Mutating a nanobody against a Synechococcus nucleotidyltransferase domain

The target is a nucleotidyltransferase domain-containing protein from Synechococcus. The site is one face of a helix and the neighbouring strand near the C-terminus, a largely hydrophobic patch edged by glutamates.

Target sequence: MSQDIAYKKSNKITPWAVTEAKIAQVLERLLLDGSSAKIIIFGSAVRGELQFANDLDLMVIEKNISNRYQEIIRLRKLLSDVLIPIDLVVTTEESFSERSLIPGTIEYQAALQGRVLYEAS

Starting nanobody, 112 residues: EVQLVESGGGLVQAGGSLRLSCVASGISKKLDVMAWYRQPPGNERDWVATIMPTLILYADSVKGRFTVSRDNAKNTLYLQMNSLEPEDTATYYCWDAPRRIWGQGTLVTVSS

Predicted structure:
């Protein structure tokens, strides 16, 4: 009995693995949306091999946010068809500039260990 | 106004190399997030590579063979394509992501 079903998995990448193509797709969606002043990825995707990371830690920094909770929902919907688990953090330029100097905050971690994908001039 | 003009396309034998250029005019600031896409004949436009301030990302199909670089003094984005395959045949487009501007494209044909 042949087990040739495995040939569909020869690339060894799950549909939701963090890949460079999916990171580029996330970036494109956020830039077309136009609300992002700065975009940072951090966490395990930055420390290890992207193709085997299981989630994407993503910080979106905006100039102004009227309701942070509503903005998180909006951005999750914007990114919903990108097939990766996204740990999304949304904050403002002001909050980021203050909190990125405070050890123990998520902003400090992103500033210290993250990769900047985009920063508006 | 900002315009992107690609050049360097042409006919090349499999295994060969080409260097594409994308010159940006009307930009008063250095290039930021830019990308290369390609559209094979009769197919959808596919992502090739994206250059960011601190990172360059490549499609799996071109990784190791293609290299993106830029010369900020000339406002020029480059795509060095080595070990070309017939499947690389496409019109290649430069993309300025924040301004949502495409170039006109340059045709690359790789013959076997």
């Amino acid at each position: 009995m042949s087990q040739d079903i495995a040939y569909k998995k020869s690339n060894k990448i799950t549909p939701w693995a963090v890949t460079e193509a999916k990171i580029a797709q996330v970036l494109e969606r956020l830039l077309l949306d136009g609300s992002s002043a700065k975009i940072i990825i951090f966490g395990s995707a930055v420390r290890g091999e992207l193709q085997f990371a299981n989630d994407l830690d993503l910080m979106v920094i905006e100039k102004n946010i009227s309701n942070r909770y509503q903005e998180i929902i909006r951005l999750r919907k914007l990114l919903s068809d990108v097939l990766i688990p996204i740990d999304l953090v949304v904050t403002t330029e002001e909050s980021f500039s203050e909190r990125s100097l405070i050890p123990g905050t998520i902003e400090y971690q992103a500033a210290l260990q993250g990769r900047v994908l985009y920063e508006a001039s | 106004e900002v315009q992107l003009v690609e050049s360097g396309g042409g006919l090349v034998q499999a295994g060969g190399s080409l260097r594409l250029s994308c010159v940006a005019s009307g930009i008063s600031k250095k290039l930021d997030v830019m990308a290369w896409y390609r559209q094979p004949p009769g197919n959808e436009r596919d992502w090739v590579a994206t250059i960011m301030p601190t990172l360059i990302l490549y499609a799996d199909s071109v990784k190791g063979r293609f290299t993106v670089s830029r010369d900020n003094a000339k406002n020029t984005l480059y795509l060095q394509m080595n070990s070309l395959e017939p499947e690389d045949t496409a019109t290649y487009y430069c993309w300025d992501a924040p301004r949502r501007i495409w170039g006109q494209g340059t045709l690359v044909t790789v013959s076997s």

Numbering runs sequentially along each chain, with no antibody scheme applied. All structures and outcomes here come from comparing computed models of the complex, and none is measured.

The target's helix presents E20, A21, I23, A24, L27, E28, L31 and L32, and its strand runs from R115 to Y118. The nanobody's framework residue W47 lies on E20, A21 and A24, and its K63 forms a salt bridge with E20. CDR2 spans helix and strand, while CDR3 reaches the target's L31, L32 and Y118. Each mutant changes one nanobody residue in the running best, which at first is the starting design.

The T54->P mutant is predicted to bind less avidly than the running best. In CDR2, T54 hydrogen bonds to the backbone of the target's V116, whereas the proline version cannot be placed reliably on the target. Proline has neither a hydroxyl nor a backbone NH to donate, so it probably suits an exposed strand edge poorly. The running best stays.

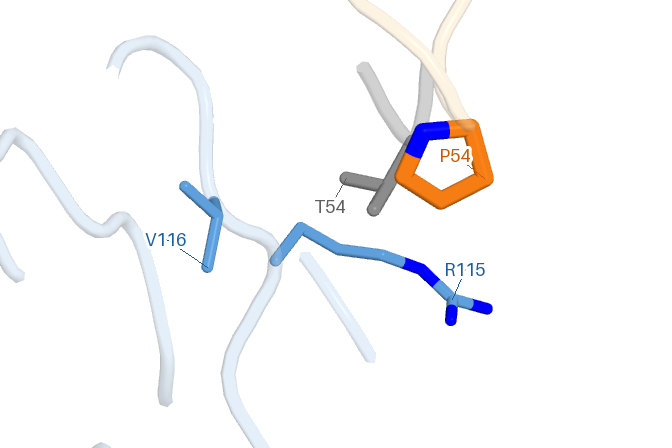
T54->P laid onto the earlier pose, with the old side chain gray, the new one orange and the target's R115 and V116 blue. Each close-up shows one of several predicted models, with close polar atoms joined by dashes; some don't hold up in repeat predictions, and the text doesn't count them.

For P98->V, we'd expect much stronger binding than the running best's. This CDR3 position rests against the target's Y118 both before and after, so the contacts alone don't explain the gain. Perhaps the branched valine fits the aromatic ring better, or the loop settles more easily without that proline. V98 is carried forward.

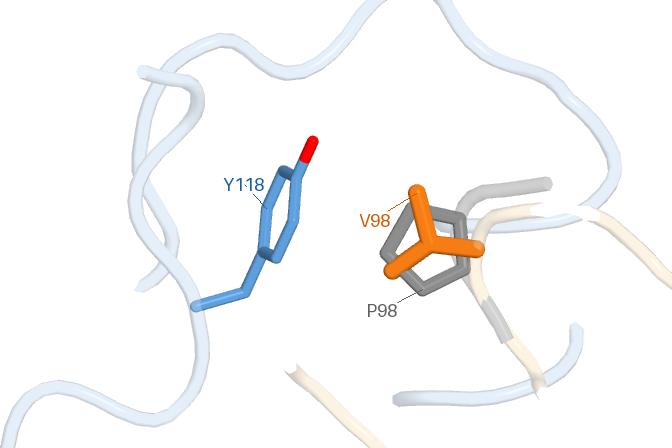
P98->V beside the target's Y118.

My prediction is that A97->H weakens binding considerably. The CDR3 alanine only grazes the target's E28 and L31. Histidine presses on both, and the nanobody's R100 gains a hydrogen bond to the backbone of L32. That added contact is no guarantee of a better fit, and I suspect a bulky, polar ring is awkward so close to the helix. We keep the alanine.

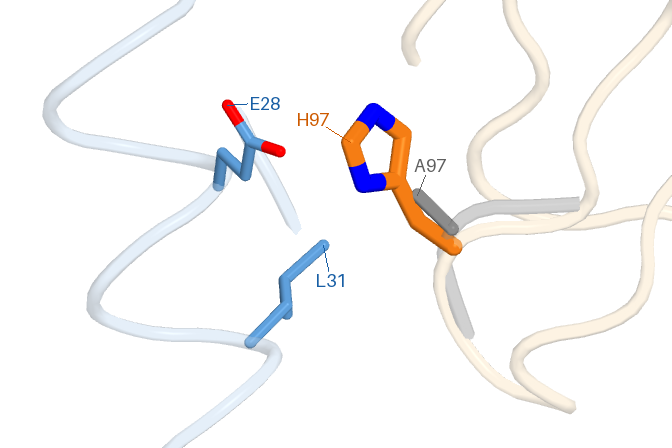
A97->H with the target's E28 and L31.

Y58->D comes out as a likely far looser binder than the running best. Residue 58, in CDR2, hydrogen bonds through its backbone to the target's E20, and that bond survives. Aspartate, however, sets a negative charge close to the glutamate, making repulsion the natural explanation. The tyrosine stays.

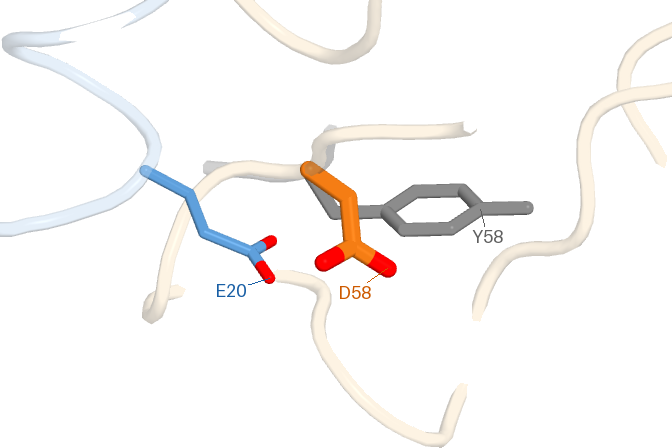
Y58->D next to the target's E20.

The A97->P mutant should, by prediction, bind more avidly than the running best. Where alanine hardly reaches the helix, proline sits against the target's L31. The nanobody's V98 now meets L31 too, and R100 gains a hydrogen bond to the L32 backbone. Histidine produced that bond as well, so the likelier benefit is a compact, nonpolar ring that steadies CDR3 over the leucine. P97 joins V98 in the running best.

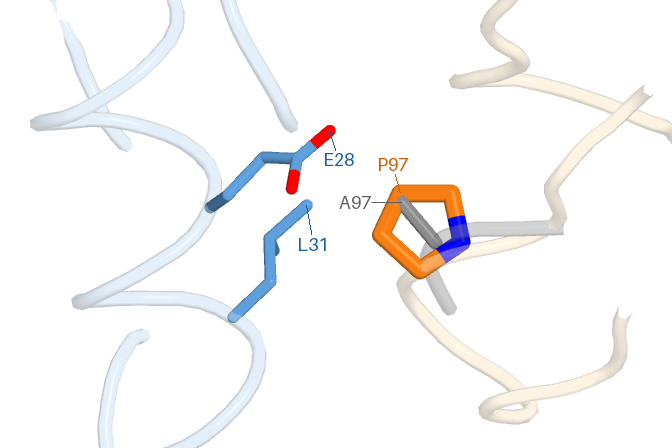
A97->P with the target's E28 and L31.

With M52->E, the computed result is a large loss in binding relative to the running best. The CDR2 methionine lies against the target's L27 and L117, bridging helix and strand. With glutamate the nanobody adopts a different pose, in which E52 touches I106, hydrogen bonds to its backbone and sits near the like-charged E107. Presumably burying a carboxylate between leucines costs too much. Methionine is retained.

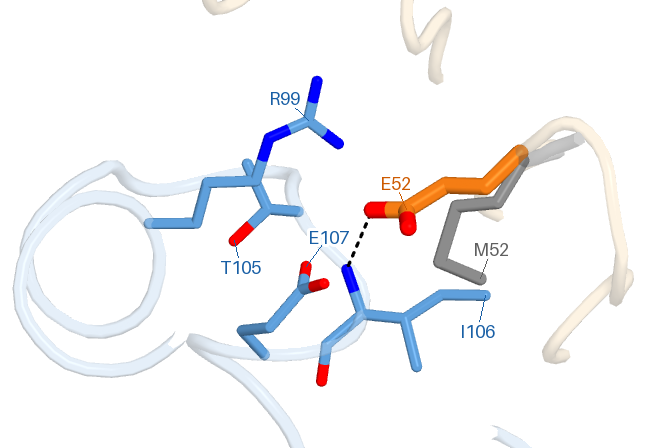
M52->E with the old binder laid onto the new pose, showing the target's R99, T105, I106 and E107.

The P53->Y mutant is expected to bind far less avidly than the running best. This CDR2 proline just brushes the target's V116, L117 and Y118, and with tyrosine no dependable pose emerges. A broad, rigid ring may have nowhere to go beside the strand, though without a trustworthy structure that is conjecture. The mutation is dropped.

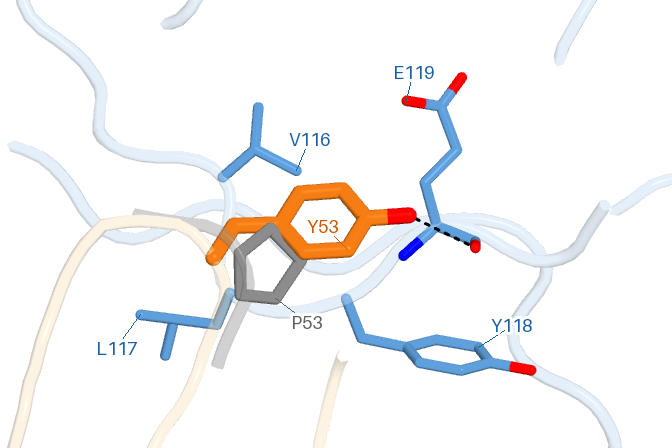
P53->Y alongside the target's V116, L117, Y118 and E119.

For V98->L, we'd expect weaker binding than the running best's. Leucine meets the same target residues as valine, L31 and Y118, but a hydrogen bond that the nanobody's W95 has by now formed with E28 disappears. The longer side chain may nudge CDR3 out of place, suggesting that shape matters here as well as hydrophobicity. Valine remains.

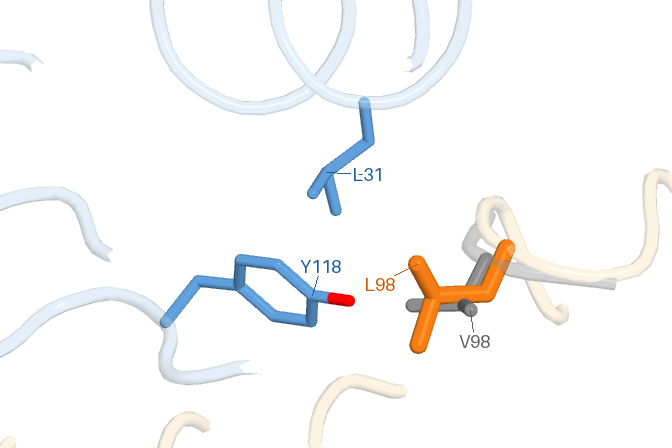
V98->L with the target's L31 and Y118.

My expectation is that P53->S leaves binding about unchanged. Proline's light touch on the target's V116, L117 and Y118 shrinks to a glancing contact with V116. The proline ring itself seems to contribute little in this background, and a small polar residue can stand in. With nothing gained, P53 stays.

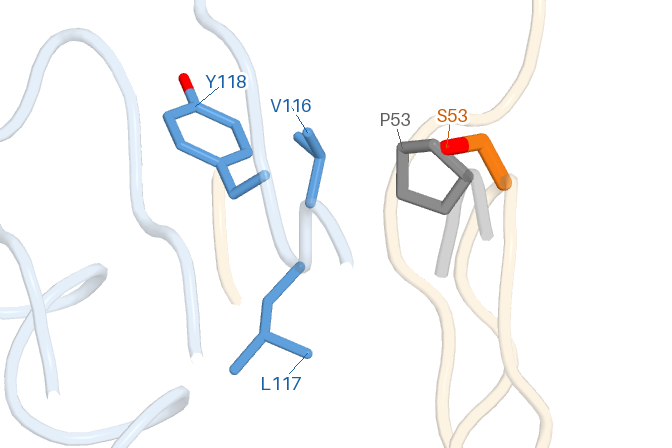
P53->S near the target's V116, L117 and Y118.

T54->Q is predicted to give a tighter binder than the running best. Like threonine, glutamine hydrogen bonds to the backbone of the target's V116, but it also lies along R115 and V116 and adds a main-chain to main-chain bond with V116. The nanobody's P53 now settles against V116 and Y118, and its L55 against L117. It looks as though CDR2 closes onto the strand edge, using the kind of hydrogen bonding that proline could not offer. Q54 is carried forward with P97 and V98.

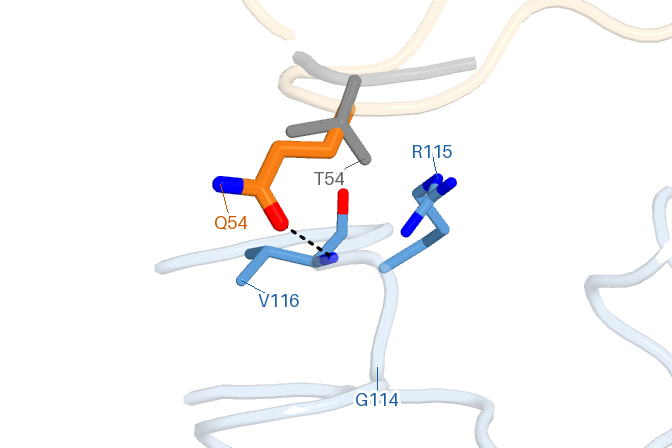
T54->Q with the target's G114, R115 and V116.

The P53->Y mutant, now in the Q54 background, should bind much less avidly than the running best according to the prediction. The proline it replaces is by this point well seated on the target's V116, L117 and Y118. Tyrosine again yields no reliable pose, consistent with an aromatic ring fitting badly whichever neighbour it has. Proline is kept.

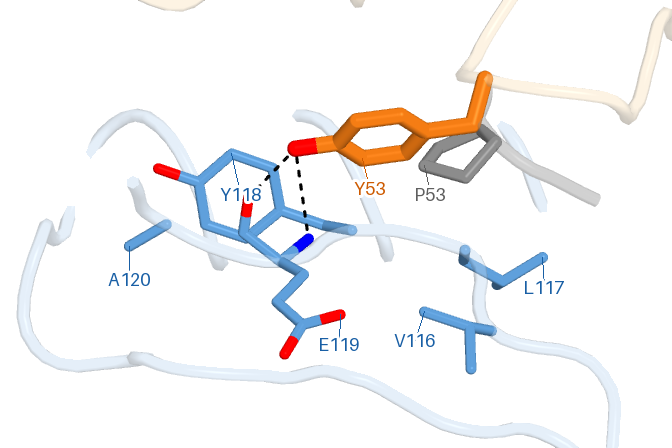
P53->Y beside the target's strand from V116 to A120.

For L57->Q, the modelled result is a large drop in binding from the running best. This CDR2 leucine covers the target's I23 and A24 and rests on E20. The glutamine mutant has no convincing placement. An amide is probably a poor cover for this mostly nonpolar stretch of helix, and leucine stays.

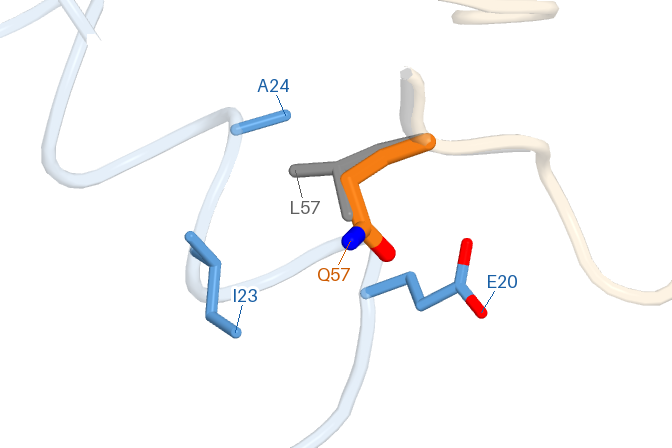
L57->Q laid onto the earlier pose, with the target's E20, I23 and A24.

The Y58->S mutant is predicted to bind about as well as the running best. Serine preserves the backbone hydrogen bond to the target's E20, so the aromatic ring appears dispensable. That supports reading the aspartate result as a problem of charge rather than of lost bulk. The running best keeps Y58.

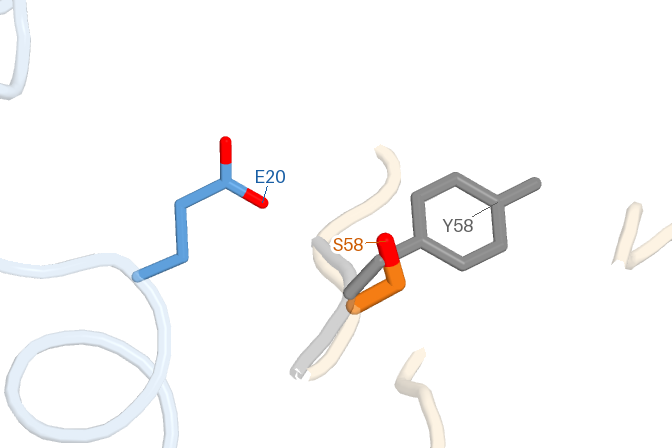
Y58->S next to the target's E20.

For L57->N, we'd expect far weaker binding than the running best's. In place of leucine's fit against the target's E20, I23 and A24, we again get a complex that cannot be modelled with confidence. Asparagine is close to leucine in size, so together with glutamine it points to polarity as the trouble. L57 is retained.

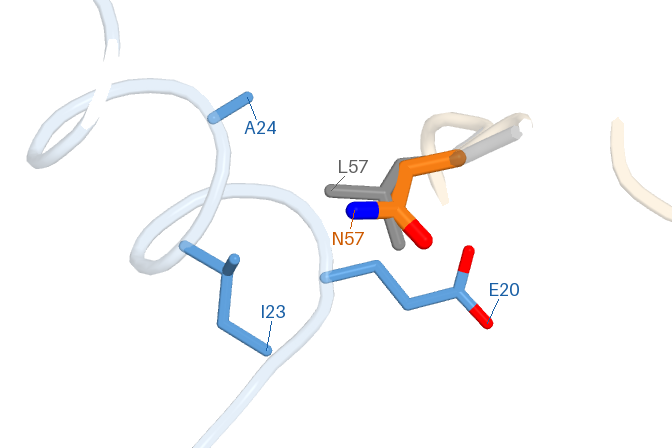
L57->N laid onto the earlier pose, with the target's E20, I23 and A24.

My prediction is that R100->Y makes little difference to binding. In CDR3, arginine hydrogen bonds to the backbone of the target's L31 and L32 and leans on L32. Tyrosine does the same and adds contact with L31, while the bond from the nanobody's W95 to E28 is lost. A positive charge seems unnecessary provided the residue can still bond to the end of the helix. Arginine stays.

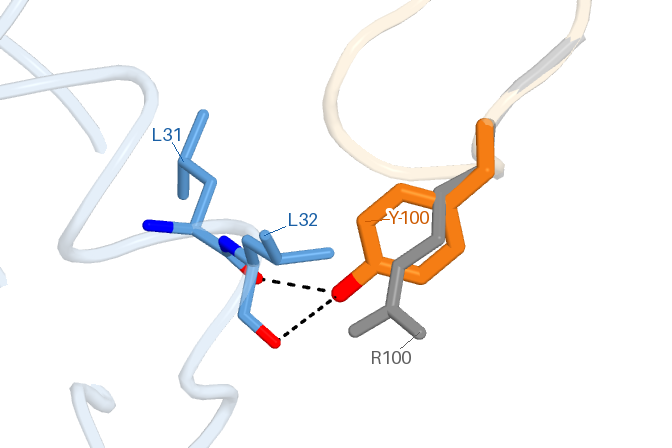
R100->Y with the target's L31 and L32.

P97->N comes out as a likely much looser binder than the running best. Proline lies on the target's L31, while asparagine leaves the nanobody without a credible pose. As with histidine, a polar group seems unwelcome beside this leucine, and the loop also loses proline's stiffness. P97 remains.

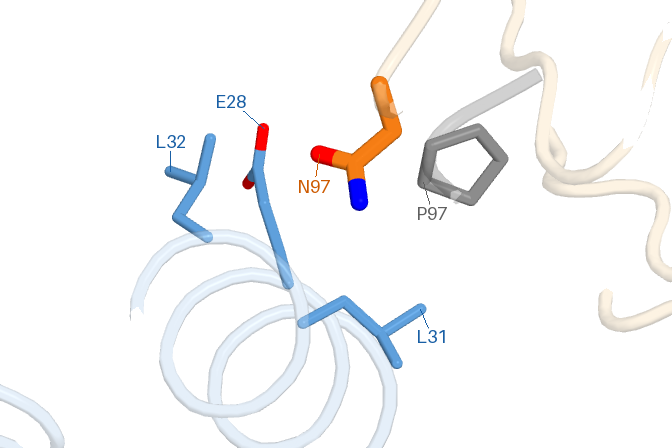
P97->N near the target's E28, L31 and L32.

The M52->L mutant should, as modelled, bind far less avidly than the running best. Leucine still contacts the target's L27 and L117, but the nanobody's P53 comes away from V116. That is a small visible change for so large a loss. I infer that the slim, flexible methionine fits between helix and strand in a way a branched residue cannot, so hydrophobicity alone is insufficient. We keep M52.

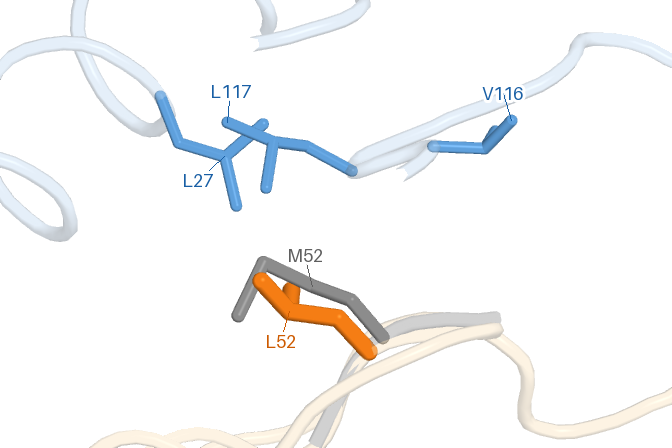
M52->L with the target's L27, V116 and L117.

With W95->Q, the computed outcome is near parity with the running best's binding. The CDR3 tryptophan hydrogen bonds to the target's E28, whereas glutamine makes no lasting contact. That bond therefore seems to matter little, and its loss is unlikely to explain the V98->L result by itself. W95 is left in place.

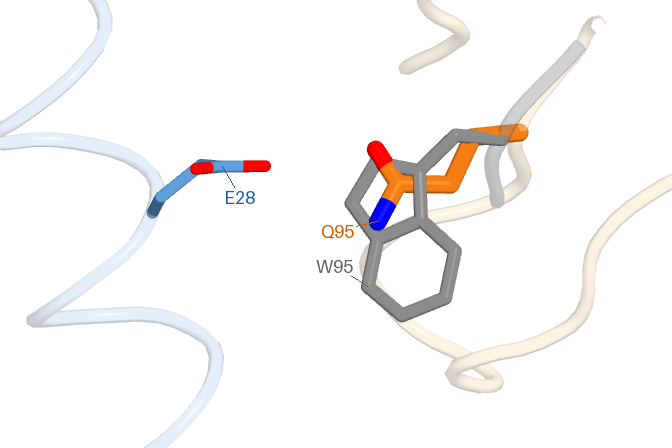
W95->Q near the target's E28.

The P53->M mutant is expected to bind about as well as the running best. Methionine keeps proline's contacts with the target's V116, L117 and Y118, extends to E119 and adds a main-chain hydrogen bond with L117. Why these bring no gain is unclear. Still, tolerance of a long, flexible chain suggests that tyrosine's difficulty lies in its broad, rigid shape. Proline stays.

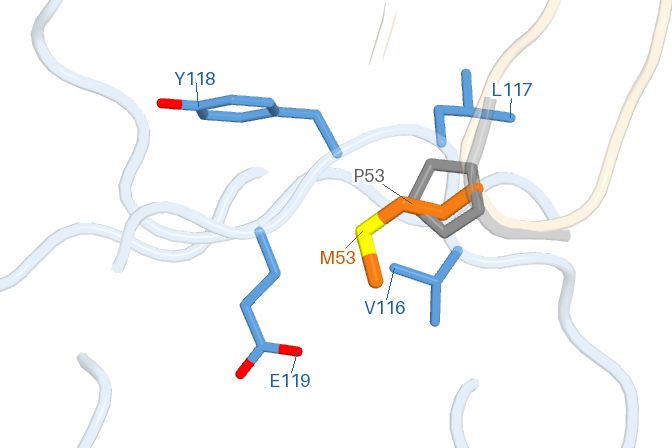
P53->M alongside the target's V116, L117, Y118 and E119.

The best design overall is T54->Q + A97->P + P98->V. It has a confidently modelled interface and is predicted to bind far better than the starting nanobody.

Final sequence: EVQLVESGGGLVQAGGSLRLSCVASGISKKLDVMAWYRQPPGNERDWVATIMPQLILYADSVKGRFTVSRDNAKNTLYLQMNSLEPEDTATYYCWDPVRRIWGQGTLVTVSS

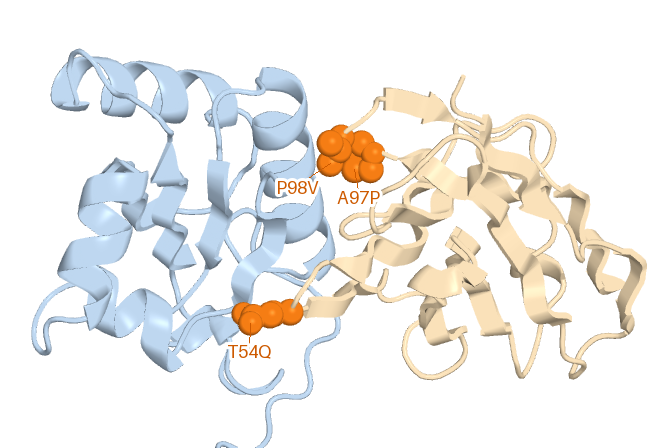
The whole final complex, with the target pale blue, the nanobody pale orange and the side chains that differ from the start as orange spheres.

The predictions favor a binder that covers the hydrophobic surface of helix and strand with well-shaped nonpolar residues. In CDR2, that means methionine at 52 against the target's L27 and L117, and leucine at 57 over I23 and A24. In CDR3, it means proline at 97 on the target's L31 and valine at 98 on L31 and Y118. Along the strand edge they favor glutamine at 54, hydrogen bonding to the target's V116 backbone. The nanobody's W47 and K63 still meet the helix around E20 in the final design, though neither was varied.

The models allow more freedom at binder positions 53 (serine or methionine), 58 (serine), 95 (glutamine) and 100 (tyrosine), each tested singly. They argue against polar or charged side chains at 52, 57 and 97, a negative charge at 58 beside the target's E20, proline at 54 and tyrosine at 53. Even leucine is disfavored at 52 and 98, where the predictions appear to reward a particular shape as well as a nonpolar surface.